Side-chain requirements of a minibinder for an ArsR family transcriptional regulator

A phenylalanine near the C-terminus of the target, a bacterial ArsR family transcriptional regulator, was the most distinctive residue of the site. It lay on a largely helical surface of leucines and methionines bordered by charged side chains. The binder was a helical minibinder of 92 residues. All structures were predicted and all outcomes calculated from their interfaces, so nothing here was measured.

Target sequence: METEENIERASRALKAMSHPLRLRILCTLGNKEVNVQDIVECVGTSQSNISQHLAILRDKGILASRKDANRVFYRVSDARTLRLIHMMQEVFCTAP

Starting binder sequence: SDREFGIAILRELKQTLEELEESDEDTEEELEETAATIYIAIAAILLVAKEDEEIQSKAREAAAAAKKDTGKKALKKIIKILIKLIKKILAQ

The predicted pose of the binder on its target:
Amino acid sequence: METEENIERASRALKAMSHPLRLRILCTLGNKEVNVQDIVECVGTSQSNISQHLAILRDKGILASRKDANRVFYRVSDARTLRLIHMMQEVFCTAP
Amino acid sequence: SDREFGIAILRELKQTLEELEESDEDTEEELEETAATIYIAIAAILLVAKEDEEIQSKAREAAAAAKKDTGKKALKKIIKILIKLIKKILAQ
Repeated sequence: METEENIERASRALKAMSHPLRLRILCTLGNKEVNVQDIVECVGTSQSNISQHLAILRDKGILASRKDANRVFYRVSDARTLRLIHMMQEVFCTAP
Repeated sequence: SDREFGIAILRELKQTLEELEESDEDTEEELEETAATIYIAIAAILLVAKEDEEIQSKAREAAAAAKKDTGKKALKKIIKILIKLIKKILAQ
């Protein structure tokens, strides 16, 4: 049960992360909760494009969203995926 | 549990990397997806094999190479290295 769940979760995470734009979104988020506008600013493509990829990541269970007034915030909701993201940030990302 | 997740990731990645090694891909989009797979594989290797200094060193060398050159030949050389490292991890 846990082993099969881990395999299924791993497969979803790999598919979600195997896109250059989605990988940049995940690195932007890291362990933070970020509103859509700030994600757009960091990644540098249209809000429409970013929103599409955020929905894909949420639908795959990688991100969770939360509304606060007129803003939508996203965060990485899976702890194991978050550890992969942290390692990728350490190795490939130079920004604080 | 974290190790089980990491091993599952590495098994899936090994299969994908072997397919990419055999592919003669030439589109920019396909090369970008290949690079993304390489980045994920390196991160997974580093997380799973934390206590193996040789694997850590080789994976970080592969990371440095991937940052410098994203050409098709460079990526395939990196893929060969990563497949070898994954095989060593899975054999343990």

Each variant was compared with the parent sequence, the best design up to that point. Mutations were made only in the binder.

When it came to leucine 46 to arginine, predicted binding got worse. In the binder's second helix, Leu46 had rested against target Met87. The arginine kept that contact, reached target Val91 and formed a salt bridge with target Glu90, but binder Arg60 lost its own bridge to Glu90. The mutation appeared to trade one ion pair for another while putting a charge beside nonpolar surface, and it was dropped.

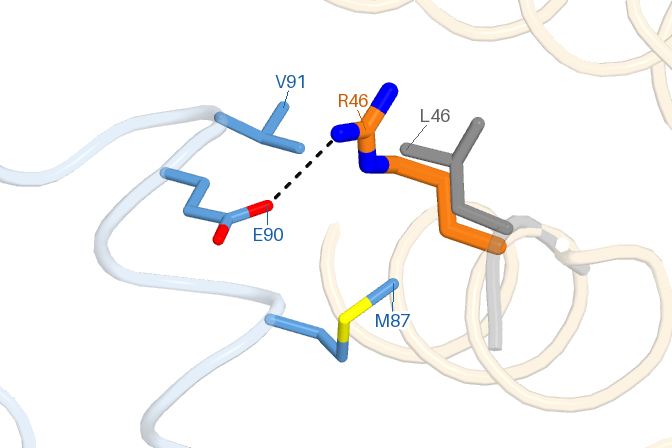
Leucine 46 to arginine beside target Met87, Glu90 and Val91, with the old side chain in gray, the new one in orange and target residues in blue. In every panel, a dashed line is a polar contact in that particular model; the text goes by what most predictions agree on, which may be fewer bonds.

With glutamate 53 to proline in place, computed binding stayed level. Neither residue, in the third helix, made lasting contact with the target, which probably explained the indifference. The parent sequence was retained.

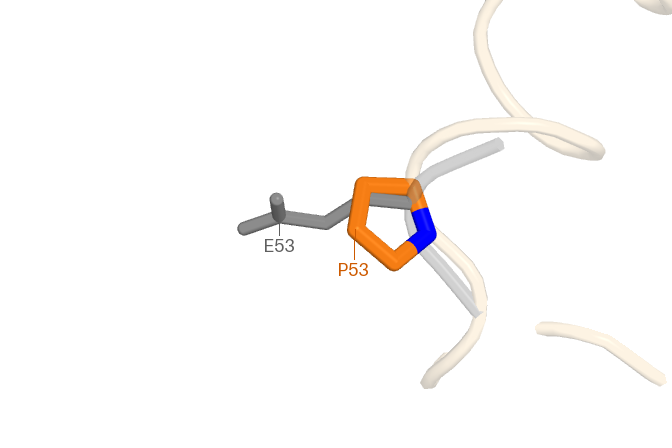
Glutamate 53 to proline, with no target residue near enough to be drawn.

The glutamate 32 to glycine variant was predicted to bind more avidly than the parent sequence. Glu32, in the second helix, had lain against target Pro20, which the glycine only grazed, and binder Ala43 lost contact with target Met88. Fewer contacts did not explain a gain, although removing a carboxylate from beside the nonpolar proline ring may have helped. This variant became the parent sequence.

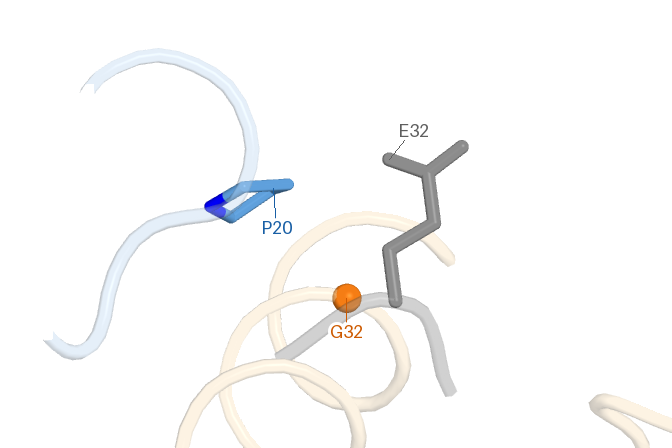
Glutamate 32 to glycine beside target Pro20.

Computed for alanine 36 to glycine with isoleucine 40 to leucine was weaker binding. In the second helix, Ala36 had nestled among target Ser18, His19, Pro20 and Leu23, whereas glycine merely brushed Leu23. Leu40 kept target Met17 and Ser18 but exchanged Leu23 for Met88, and binder Tyr39 also left Leu23. Looser packing around that leucine was a plausible cause, though the two mutations could not be separated. Neither was kept.

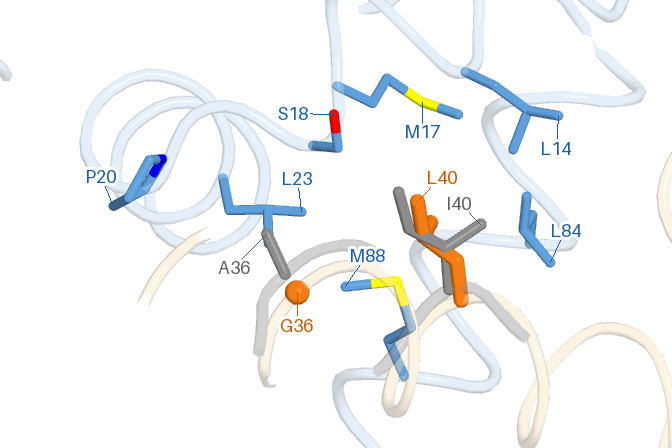
Isoleucine 40 to leucine and alanine 36 to glycine, with target residues including Met17, Ser18, Pro20, Leu23 and Met88.

For the variant combining alanine 63 to leucine and aspartate 69 to asparagine, predicted affinity declined. Ala63, in the third helix, had touched target Phe92, but the leucine met Val91 instead, and binder Ile42 also lost Phe92. Loop position 69 made no persistent target contact in either form. Crowding by the leucine seemed the likelier cause, but it was not tested alone. The pair was discarded.

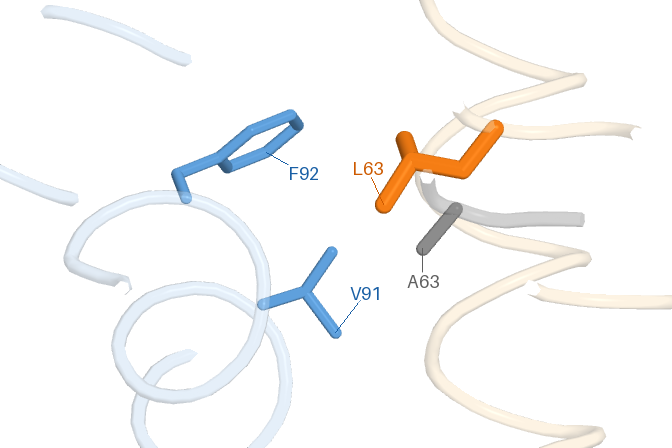
Alanine 63 to leucine beside target Val91 and Phe92.

In the case of phenylalanine 5 to glycine with leucine 47 to methionine, modelled binding stayed about where it was. In the first helix, Phe5 had leaned on target Arg80, which glycine scarcely reached. In the second, Met47 preserved the leucine's contacts with target Arg83, Leu84 and Met87, as might be expected of a similarly sized nonpolar residue. The ring may have been dispensable here, or the two effects may have cancelled. The parent sequence stood.

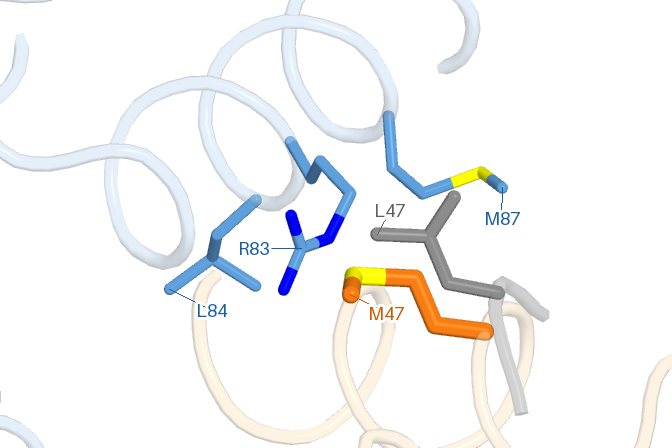
Leucine 47 to methionine beside target Arg83, Leu84 and Met87.

With alanine 36 to lysine in place, predicted binding fell sharply, and the binder could no longer be placed reliably on the target. The alanine's methyl group had fitted among target Ser18, His19, Pro20 and Leu23, a niche that presumably could not hold a long, charged side chain. Alanine was retained.

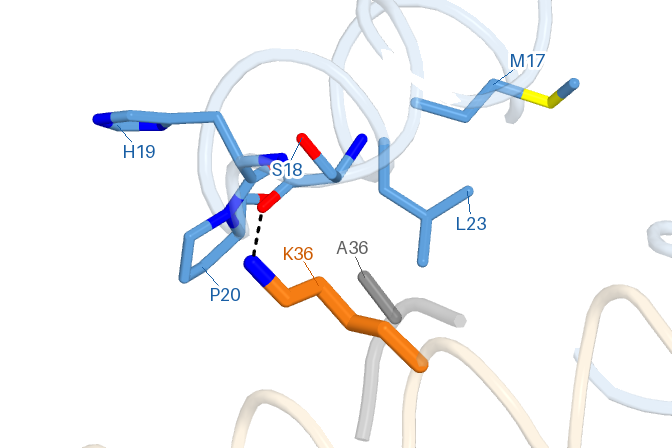
Alanine 36 to lysine among target Met17, Ser18, His19, Pro20 and Leu23.

The variant carrying isoleucine 9 to valine and leucine 46 to isoleucine was expected to bind less avidly than the parent sequence. In the first helix, Val9 kept target Leu14 but exchanged Ala10 for Leu84. Ile46 shifted from target Met87 to Val91, while binder Tyr39 and Ile40 lost target Leu23. Both mutations preserved nonpolar character, suggesting that shape mattered too, although neither could be blamed alone. Both were set aside.

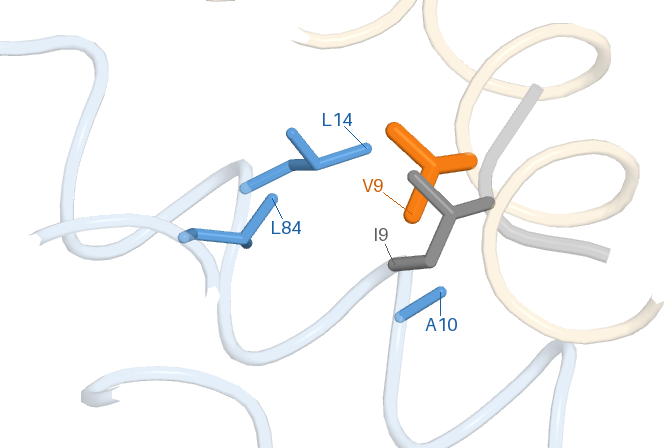
Isoleucine 9 to valine beside target Ala10, Leu14 and Leu84.

Computed for aspartate 2 to glutamate was essentially unaltered binding. At the start of the first helix, both acids formed a salt bridge with target Arg83, and the longer glutamate also lay against that side chain. Conserving the charge was apparently sufficient, and the parent sequence kept its aspartate.

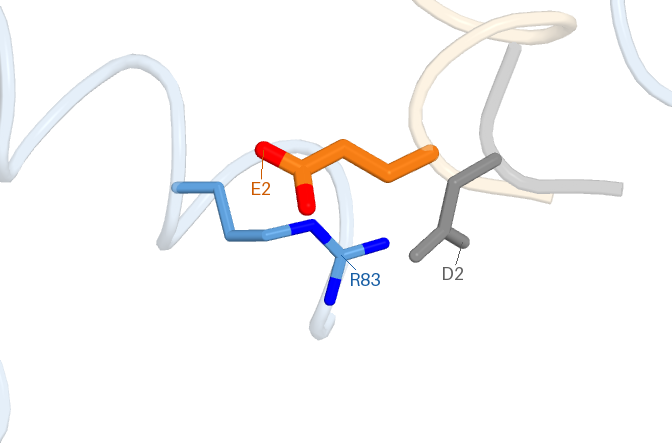
Aspartate 2 to glutamate beside target Arg83.

For the alanine 63 to tyrosine variant, modelled affinity declined. The tyrosine still touched target Phe92, but binder Ala36 and Ile40 lost target Leu23, and binder Ala43 lost target Met87. New contacts from the first helix to target Leu14 and Leu84 evidently did not compensate. The bulky ring may have displaced the second helix, consistent with the earlier leucine at this position. It was not adopted.

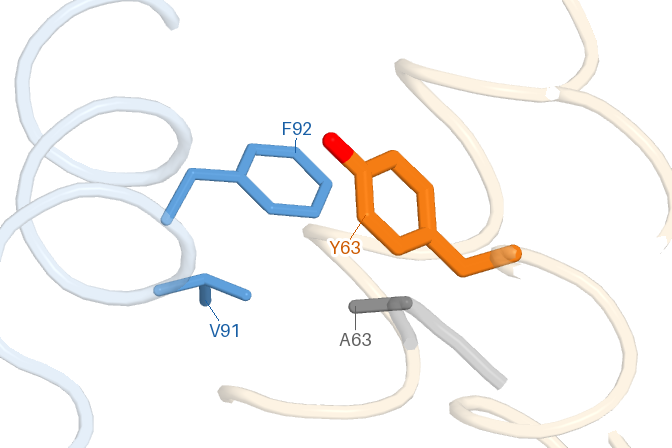
Alanine 63 to tyrosine beside target Val91 and Phe92.

When it came to arginine 60 to lysine, predicted binding got worse. From the third helix, Arg60 had formed a salt bridge with target Glu90, whereas the lysine held no stable target contact. Binder Ala36 and Ile40 also lost target Leu23. Positive charge alone seemed insufficient, perhaps because arginine reaches farther and can donate paired hydrogen bonds to a carboxylate. Arginine stayed.

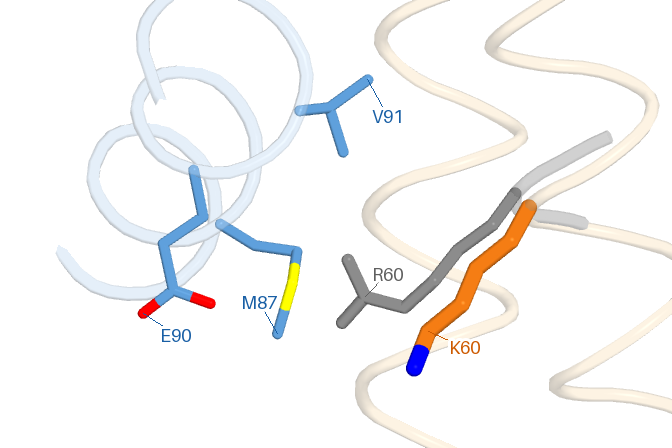
Arginine 60 to lysine near target Met87, Glu90 and Val91.

With alanine 36 to glutamate and tyrosine 39 to tryptophan in place, computed binding fell steeply, and no trustworthy arrangement of the complex emerged. Tyr39, in the second helix, had spanned target Leu23 and Phe92. The glutamate put a large, charged group in the niche by target Pro20, as lysine had, and may have accounted for the result, leaving the tryptophan's effect unknown. Neither was carried forward.

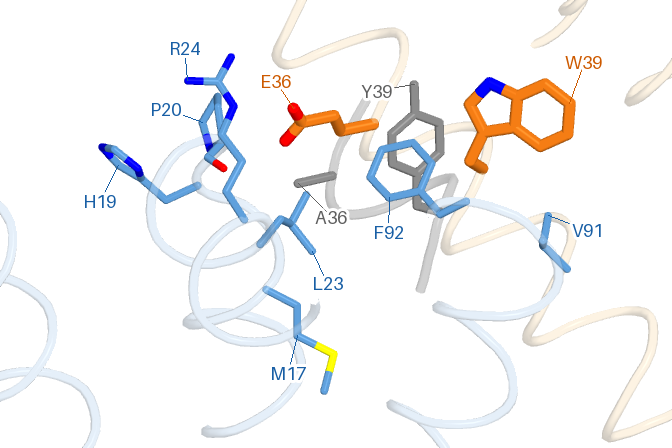
Alanine 36 to glutamate and tyrosine 39 to tryptophan, with target residues including His19, Pro20, Leu23 and Phe92.

The variant with alanine 43 to tryptophan and alanine 63 to methionine was predicted to bind far less avidly than the parent sequence. Its position on the target was too uncertain to assign contacts. Ala43, in the second helix, had sat against target Met87, and Ala63 against target Phe92. Either larger side chain, or both, probably prevented close approach, and the alanines remained.

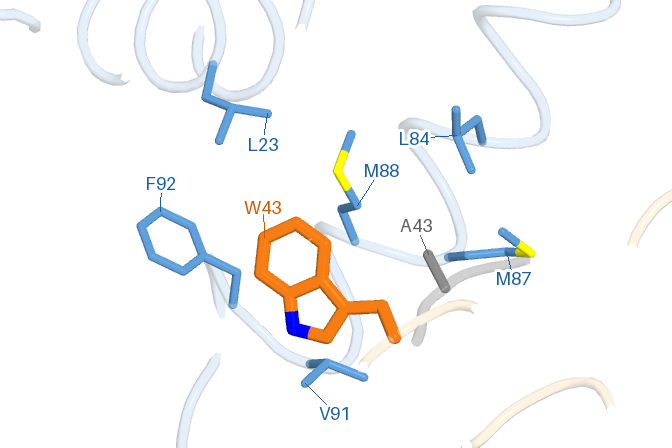
Alanine 43 to tryptophan, with target residues including Leu84, Met87, Met88 and Phe92.

Computed for aspartate 2 to tyrosine with lysine 67 to tryptophan was much weaker binding. Tyr2 touched target Arg83 but could not form the salt bridge. In the third helix, Lys67 had hydrogen-bonded to the backbone of target Val91 and lain along Phe92, and the tryptophan sustained neither interaction. Losing polar anchors at opposite ends of the interface probably explained the drop, in unknown shares. The pair was rejected.

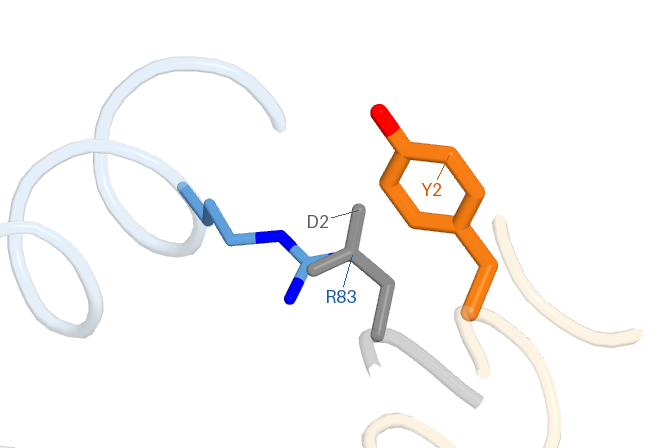
Aspartate 2 to tyrosine beside target Arg83.

For the variant combining glutamate 12 to alanine and alanine 44 to serine, predicted affinity improved. In the first helix, Glu12 had contacted target Ile7 and Ser11, whereas the alanine only skimmed Leu14. Position 44, in the second helix, made marginal contact with target Leu84 both before and after. Removing a charge from near nonpolar residues may have helped, but the contacts gave no clear explanation and neither mutation was isolated. Both entered the parent sequence.

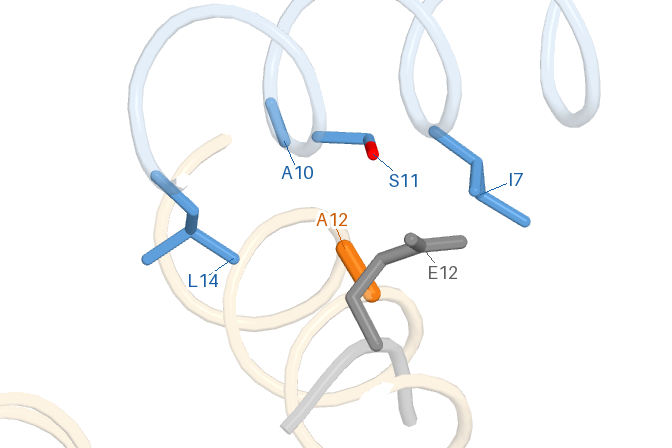
Glutamate 12 to alanine near target Ile7, Ala10, Ser11 and Leu14.

In the case of tyrosine 39 to lysine with alanine 91 to serine, modelled binding got much better. Lys39 kept the tyrosine's contacts with target Leu23 and Phe92, presumably through its aliphatic stem. Binder position 91, in the fourth helix, had no regular target contact in either form. Elsewhere, binder Ser1 gained a backbone hydrogen bond to target Arg80 and binder Glu4 a hydrogen bond to target Asn6, while binder Ile9, Leu13 and Ile40 lost some packing. These shifts did not clearly account for so large a gain, and neither mutation could be credited alone. Both were kept.

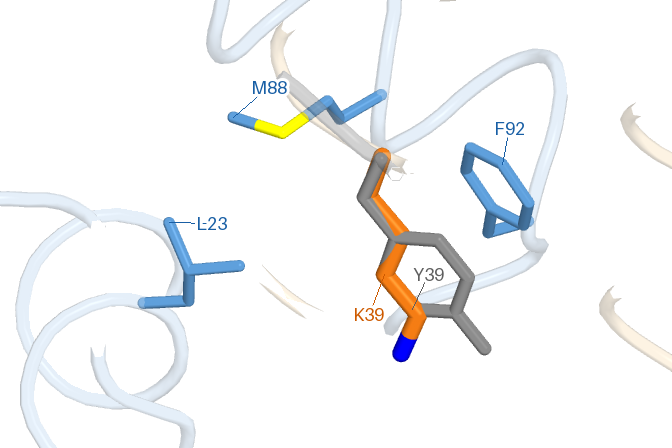
Tyrosine 39 to lysine beside target Leu23, Met88 and Phe92.

This last variant was the best design overall. It carried Ala12, Gly32, Lys39, Ser44 and Ser91, had a confidently modelled interface, and was predicted to bind far better than the starting design.

Final binder sequence: SDREFGIAILRALKQTLEELEESDEDTEEELGETAATIKIAIASILLVAKEDEEIQSKAREAAAAAKKDTGKKALKKIIKILIKLIKKILSQ

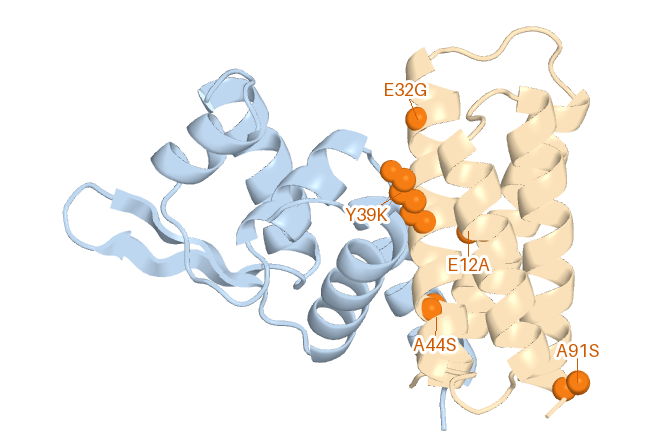
The final complex, with the target in pale blue, the binder in pale orange and side chains that differ from the start as orange spheres.

The predictions favored a closely fitted nonpolar core, with binder Ile9 and Ile40 against target Leu14, Met17 and Leu23, and binder Leu46 and Leu47 against target Met87 and its neighbors. Alanine was preferred at binder position 36, beside target Ser18, His19 and Leu23, and at position 63, against target Phe92. A small residue also appeared to suit position 43, although it was never varied alone. Binder Lys39 and Ile42 helped cover Phe92, and no aromatic ring was needed at position 39.

Around this core, the predictions favored arginine at binder position 60 for target Glu90 and, less separably, an acid at position 2 for target Arg83 and lysine at position 67 for the backbone of target Val91. The best design had small, uncharged residues in place of glutamate at binder positions 12 and 32. The changes to avoid were added bulk at the close-fitting alanines, charge at positions 36 and 46, and loss of the polar anchors, even through a mutation as mild as arginine 60 to lysine.